Scientist: The target is a YjaG family protein from Dasania.

Its sequence is: MKFENLLATSWRDIAYCTALLERMYPNYCLFSELTESGDAKVLRNGLDTLWASCAGHEQTVDFNKQLEKLEPVMPDSENCEFFGVRPAADACVALAMLFDCCAGNQPLETEAFEKLYCSTIMAYLEFVQPELNAEQAQQHELMVDAEAYFAELRQRLAEDALPQKDSVKALKSFAGSIAVSNIGIATQ

The starting minibinder is: MSRFERVIEEILEAIEDNEELRRKIGALAAFAFRPPDDDDDDERSRRAEERLLRIIRRLLRNR

Computed backbone of the complex, before any changes:
Amino acid sequence: MKFENLLATSWRDIAYCTALLERMYPNYCLFSELTESGDAKVLRNGLDTLWASCAGHEQTVDFNKQLEKLEPVMPDSENCEFFGVRPAADACVALAMLFDCCAGNQPLETEAFEKLYCSTIMAYLEFVQPELNAEQAQQHELMVDAEAYFAELRQRLAEDALPQKDSVKALKSFAGSIAVSNIGIATQ
Amino acid sequence: MSRFERVIEEILEAIEDNEELRRKIGALAAFAFRPPDDDDDDERSRRAEERLLRIIRRLLRNR
């Protein structure tokens, strides 16, 4: 009988990081649409595969293959003048990092995903409000919202008495119910 | 100031009392911002701005 282990492949940690990526995914979608480049369906499929994996549905997923699918659609920062390339690239980096962890190529550390999530916010704030010092930026409503989102996800995962499959379904639904990205992107 | 930037400023002024909508439009507008020194006046950049304005118009219709 296996214990639920604390390894990097913990379904709770995968679900947590996937929920973070759901808030970054709309940034890629907007960038891809505006530049007529990339393919948001590749990221959508990757995210759905991660959800299925942490729910226990996808037992034969080759996450190295998922990395190979992602590479061609990552933003081409060499030819991009738009600020929007940064949030889009960050979403791809976060997704690639999670695939890499799930493939067993590196340990999953949720703090690394939180840092990248917040790094996107800080880059946005530096761009639109360069007068803010670091302390003021850290107190900005987008950063407050990020910390609140992290806490909400942790609380849901810690307090959830549901079976793994149902817990993941509920968390996916919660993450999907949030209409804005981590930097406030909303197209609806 | 570019035409795109002027249109964005006029829209933001017209909705001065709607903080949520102003934040959404401000974030969208940031995506299409380019460095001032960019001499690349290609059609792709112009199309990106036009697509962004269509998204903004849709948000304005939906209040």

All structures and binding outcomes here are predicted; none is measured.

What does A48I, in the binder's third helix, do?

Colleague: It is predicted to improve binding greatly, and becomes the running best. Isoleucine lies against target L34 and F82, as alanine does, but probably fills this hydrophobic patch better. Binder S45 also reaches target F82, and binder R51 hydrogen-bonds to the backbone of target L34, while binder R47 loses its salt bridge to target E36.

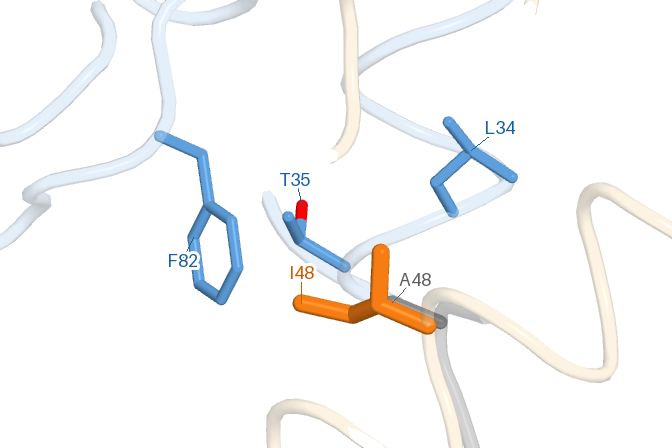
A48I, with the old side chain gray, the new one orange, and target L34, T35 and F82 blue. These views use one predicted model apiece and draw its polar contacts as dashes; the text goes by what most predictions agree on, which may be fewer bonds.

Scientist: And S45L, a turn earlier?

Colleague: Predicted affinity decreases sharply, so serine stays. Both residues meet target F82, and a close approach of like charges, binder D42 and target E81, disappears. These contacts don't explain the drop.

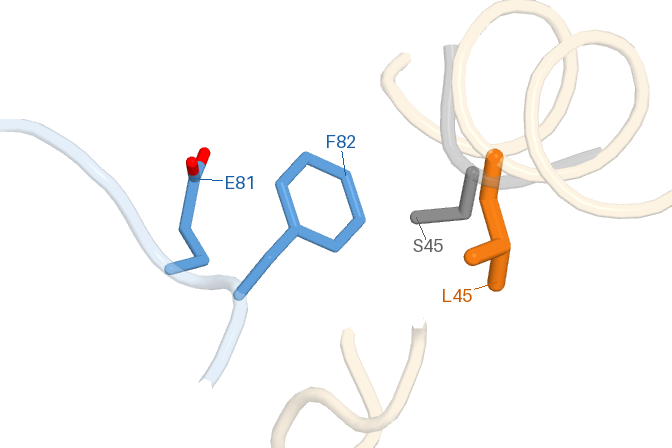
S45L beside target E81 and F82.

Scientist: What about P35V, in the loop before that helix?

Colleague: The calculation disfavors it, and proline remains. Proline rests against target E81, whereas valine touches target F83 and forms a backbone hydrogen bond with E81. Losing proline's rigidity might cost more than that bond repays in this version of the loop.

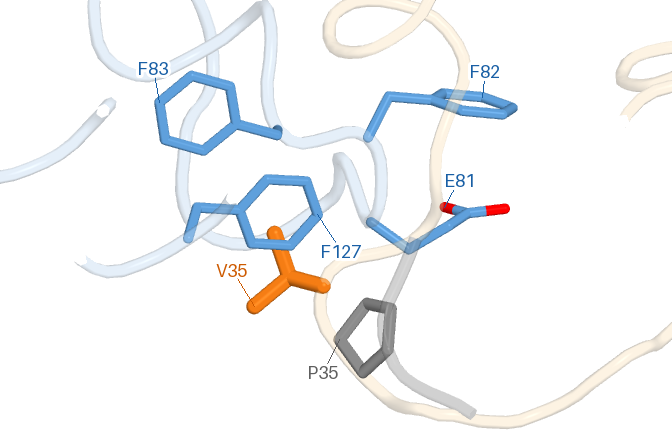
P35V with target E81, F82, F83 and F127.

Scientist: Suppose R23T and F31S in the second helix come with F33L just beyond it.

Colleague: That variant is predicted to be very harmful and is dropped. Binder F31 nestles among target N27, L30, F31, L34, G84, P87, I183 and I185; serine keeps only the backbone hydrogen bond to G84. Threonine loses arginine's salt bridge to target E141, while leucine preserves the backbone bond to target F83 and contact with target F127. Emptying the pocket is my main suspect, though no substitution is isolated.

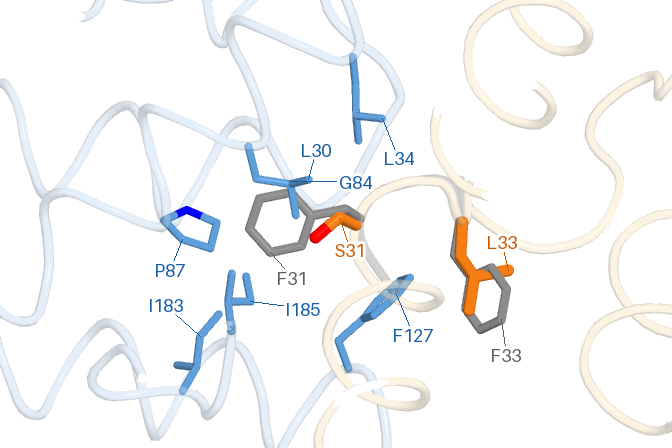
F31S and F33L among target L30, L34, G84, P87, F127, I183 and I185.

Scientist: How does L52M fare in the third helix?

Colleague: It is predicted to stabilize the complex and joins the running best. Leucine touches target L34; the longer, flexible methionine reaches target L30 too. That wider hydrophobic coverage may outweigh the contacts lost by binder R23, L28 and A30, with target E141, L30 and Y124 respectively.

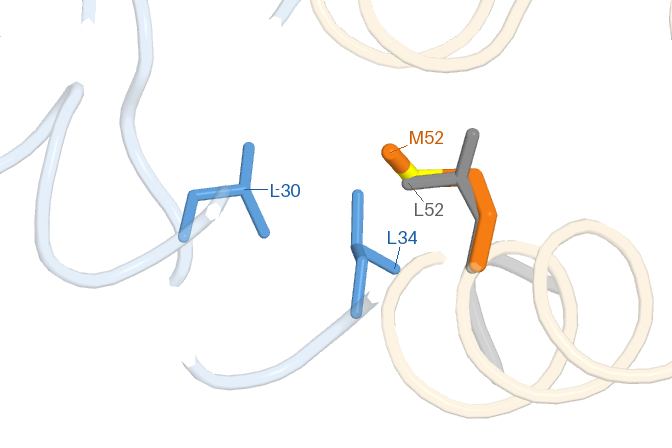
L52M next to target L30 and L34.

Scientist: Back in the pocket, what does F31V do alone?

Colleague: It is predicted to impair binding, so phenylalanine stays. Valine keeps the backbone bond to target G84 and still meets target L30 and L34, but no longer reaches the rest, including P87, I183 and I185. Being hydrophobic seems insufficient without the ring's size.

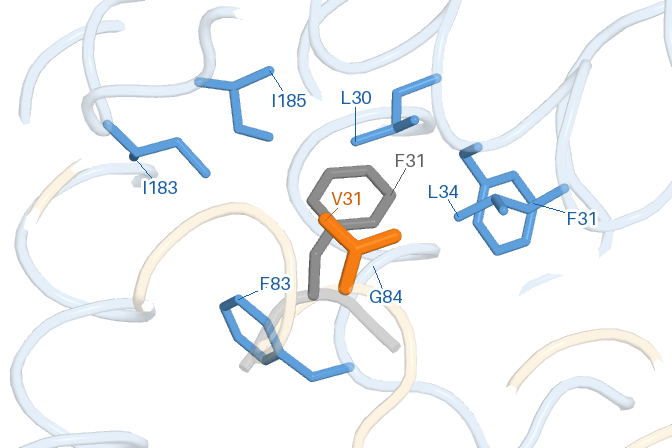
F31V surrounded by target L30, F31, L34, F83, G84, I183 and I185.

Scientist: And L59K, near the binder's C terminus?

Colleague: Predicted affinity decreases, and leucine is retained. Leucine sits against target Q188, while lysine only grazes target A186 and Q188. Binder K24 and I55 also lose contact with target A186 and T187 respectively. A flexible, charged side chain may settle less well against the target's tail.

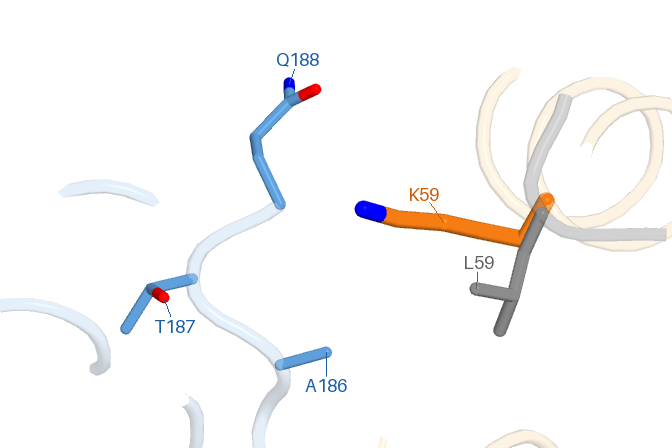
L59K near target A186, T187 and Q188.

Scientist: What happens with L28R in the second helix?

Colleague: It is strongly disfavored by the calculation and set aside. Leucine contacts target I185. Arginine instead meets target L30 and hydrogen-bonds to the backbone of target A186, while binder K24, M52 and I55 lose their respective contacts with target A186, L30 and T187. The long, charged side chain probably disrupts the nonpolar packing around it.

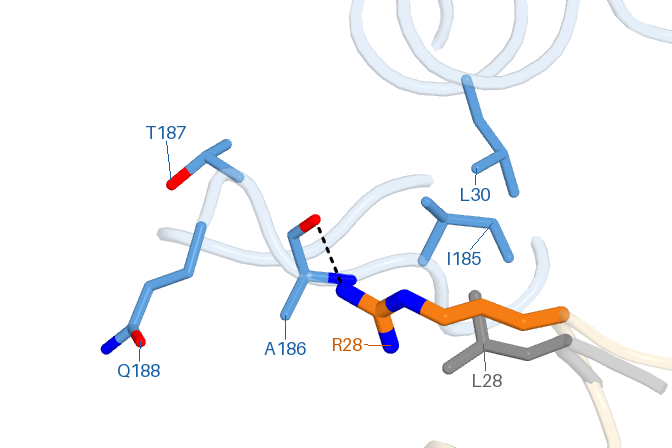
L28R with target L30 and I185 through Q188.

Scientist: What about R23Q and A27T in that helix, together with F33A in the loop?

Colleague: The combination is predicted to be helpful, and all three enter the running best. Where binder A27 only brushes the target, threonine fits against target Y124, G184 and I185 and hydrogen-bonds to Y124. Position 23 stays marginal to target E141, and binder A33 keeps the backbone bond to target F83 and contact with target F127. Binder R58 gains a salt bridge to target E33, while binder R34 loses its hold on target E81 and F82. Threonine's hydroxyl and methyl could explain the gain, but the credit can't be separated.

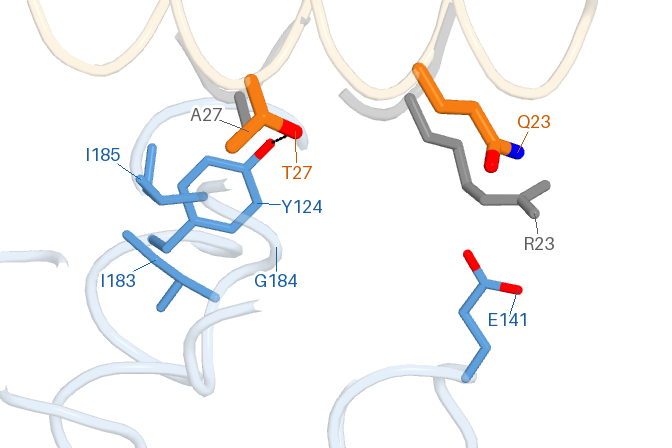
A27T and R23Q with target Y124, E141, I183, G184 and I185.

Scientist: How about I55V in the third helix?

Colleague: Predicted affinity is about the same, so isoleucine stays. Valine keeps contact with target T187 and trades target E33 for L30. Either branched, nonpolar side chain appears to fit.

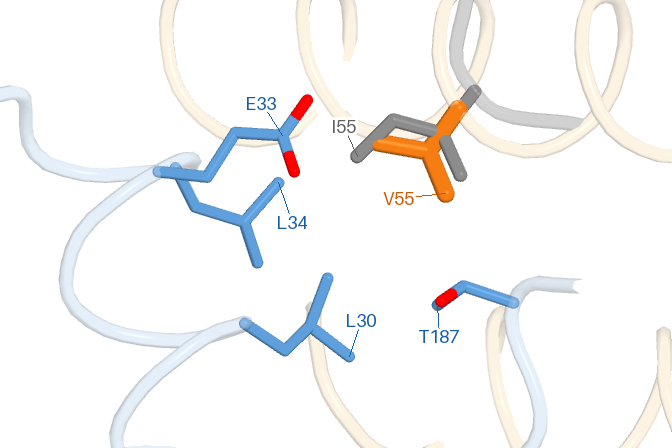
I55V beside target L30, E33, L34 and T187.

Scientist: And A32E, at the end of the second helix?

Colleague: It is predicted to destabilize the complex severely and isn't kept. Both residues only skim target F82. Binder M52 loses target L30, while binder R34 regains target E81 and F82. Those shifts hardly explain so large an effect; perhaps a bigger, charged residue is poorly accommodated beside binder F31.

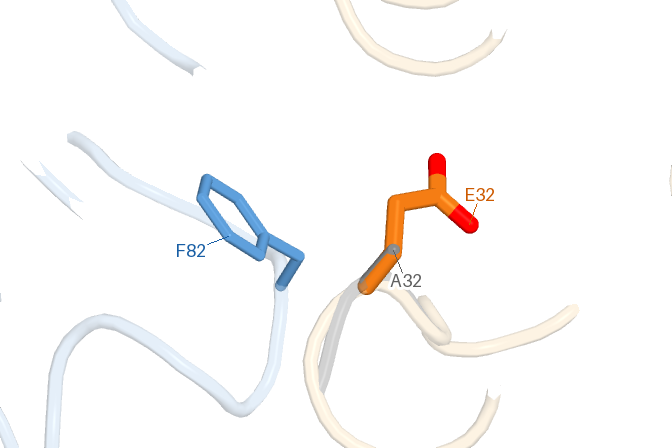
A32E next to target F82.

Scientist: What does P35V do on the present running best?

Colleague: Here it is predicted to be harmless, though without benefit, so proline stays. Proline now scarcely reaches target E81; valine makes the backbone bond to it and lies against both E81 and target F82. The contrast with the earlier result suggests that this substitution depends on its surroundings.

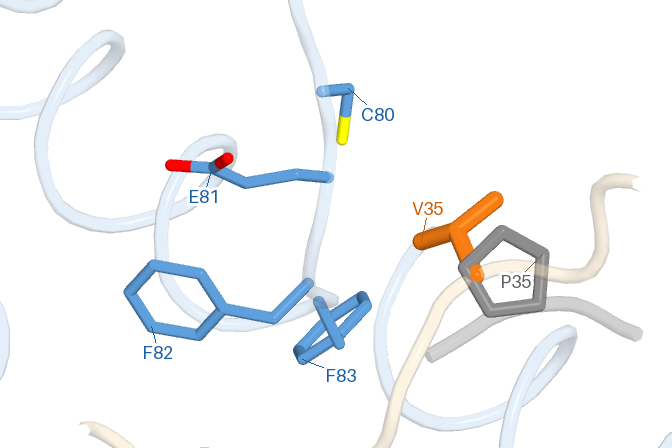
P35V alongside target C80, E81, F82 and F83.

Scientist: And R3E, a charge reversal in the first helix?

Colleague: The calculation is indifferent, and arginine remains. Neither residue makes lasting contact with the target, which probably explains why.

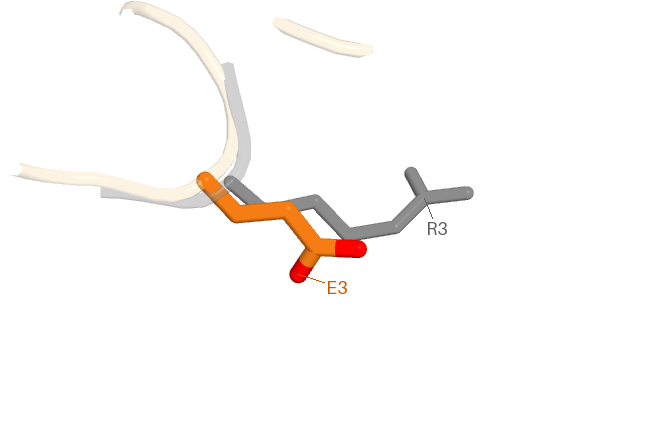
R3E, with no target residue close enough to be drawn.

Scientist: Suppose the loop takes R34P, and the third helix D42S and L53I.

Colleague: Predicted binding hardly changes, and none is carried forward. Proline, like arginine, only brushes target E81, F82 and F127. Binder positions 42 and 53 have no consistent target partner before or after.

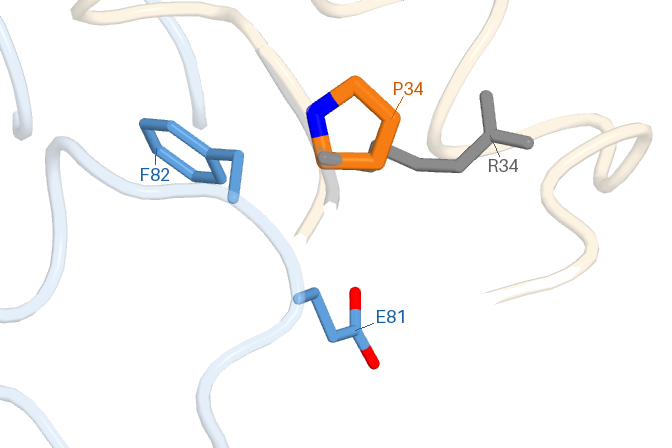
R34P near target E81 and F82.

Scientist: What comes of K24N, P35D and R44Y, spanning the second helix, loop and third helix?

Colleague: Together they are predicted to be harmful, so the running best stands. Asparagine keeps lysine's contact with target A186 and adds a hydrogen bond to its backbone. Tyrosine exchanges arginine's bond to the backbone of target N79 for contact with target C80. Aspartate, like proline, grazes target E81, and binder L59 loses target Q188. The missing N79 bond or the added acid near E81 could be responsible, but neither is isolated.

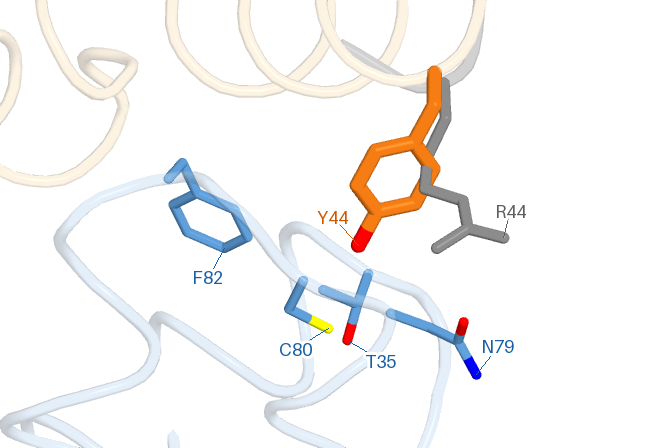
R44Y with target T35, N79, C80 and F82.

Scientist: And P35V and D40P in the loop, combined with S45L?

Colleague: The set is predicted to be neutral and isn't adopted. Valine again bonds to the backbone of target E81. Both it and leucine lie against target E81 and F82, where proline and serine make little contact. Binder position 40 stays off the interface, while binder D42 approaches the like-charged E81. The earlier penalty for S45L apparently depends on context or is offset here.

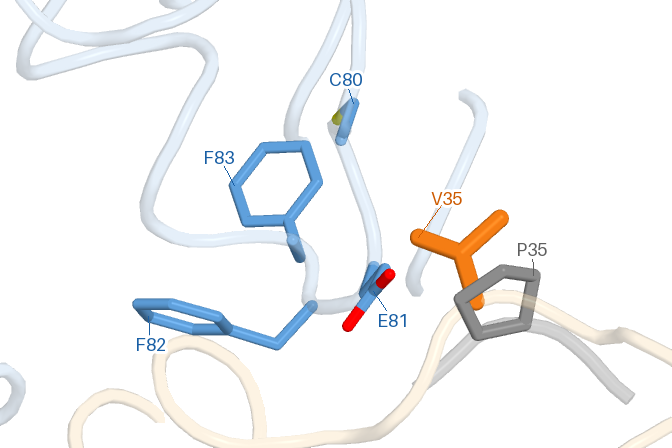
P35V with target C80 through F83.

Scientist: What about T27D, F31M and I55Q, across the two contacting helices?

Colleague: This variant is predicted to impair binding greatly and is discarded. The binder can't be placed reliably, so its new contacts are unknown. The substitutions replace the threonine bonded to target Y124, the ring in the pocket, and the isoleucine against target E33 and T187. Any of those losses might contribute.

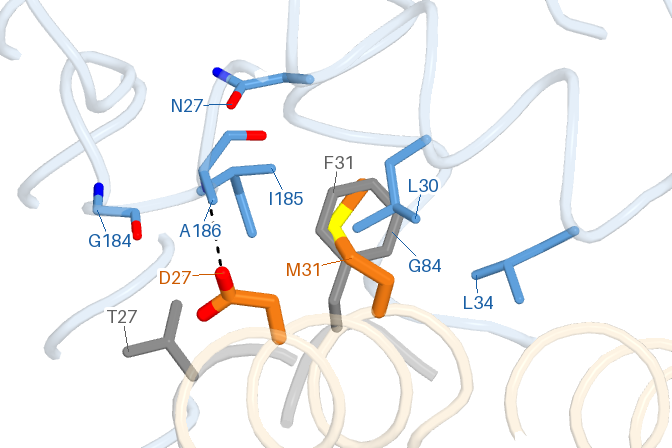
F31M and T27D with target N27, L30, L34, G84, G184, I185 and A186.

Scientist: How does D38S fare in the loop?

Colleague: It leaves predicted affinity essentially unchanged, and aspartate stays. Serine removes a negative charge near target E81 and only grazes that residue, while binder I55 loses contact with target T187. Any repulsion relieved may be too weak to matter.

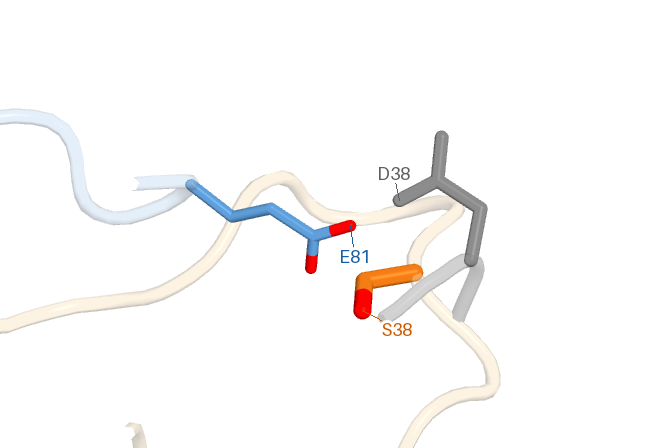
D38S beside target E81.

Scientist: Which design is best overall?

Colleague: The one carrying R23Q, A27T, F33A, A48I and L52M, which is strongly favored over the start and has a confidently predicted interface.

Its sequence is: MSRFERVIEEILEAIEDNEELRQKIGTLAAFAARPPDDDDDDERSRRIEERMLRIIRRLLRNR

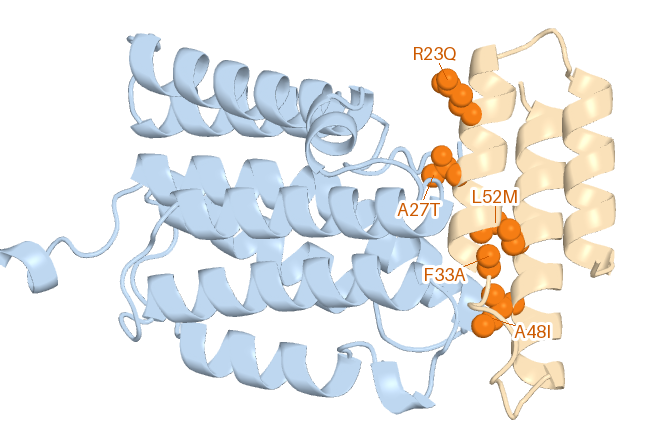
The whole final complex, with the target pale blue, the binder pale orange, and side chains that differ from the start as orange spheres.

Scientist: So what does this target want from a binder?

Colleague: The predictions favor a well-filled hydrophobic center. Binder position 31 prefers the large phenylalanine ring, reaching from target L30 and L34 to P87, I183 and I185. Around it, binder I48 covers target L34 and F82, binder M52 spans target L30 and L34, and leucines at binder 28 and 59 meet the target's tail. Binder position 55 accepts isoleucine or valine.

Polar contacts frame that center. The backbone at binder 31 and 33 pairs with target G84 and F83, and position 33 needs no ring for this. The favored design also links binder T27 to target Y124, binder R44 to the backbone of target N79, and binder R51 and R58 to target E36 and E33, though their separate contributions are unknown.

The predictions argue against shrinking binder F31 or introducing charge as in L28R, A32E and L59K. Substitutions in the binder's loop from 34 to 40 bring no predicted gain, even when they add a hydrogen bond.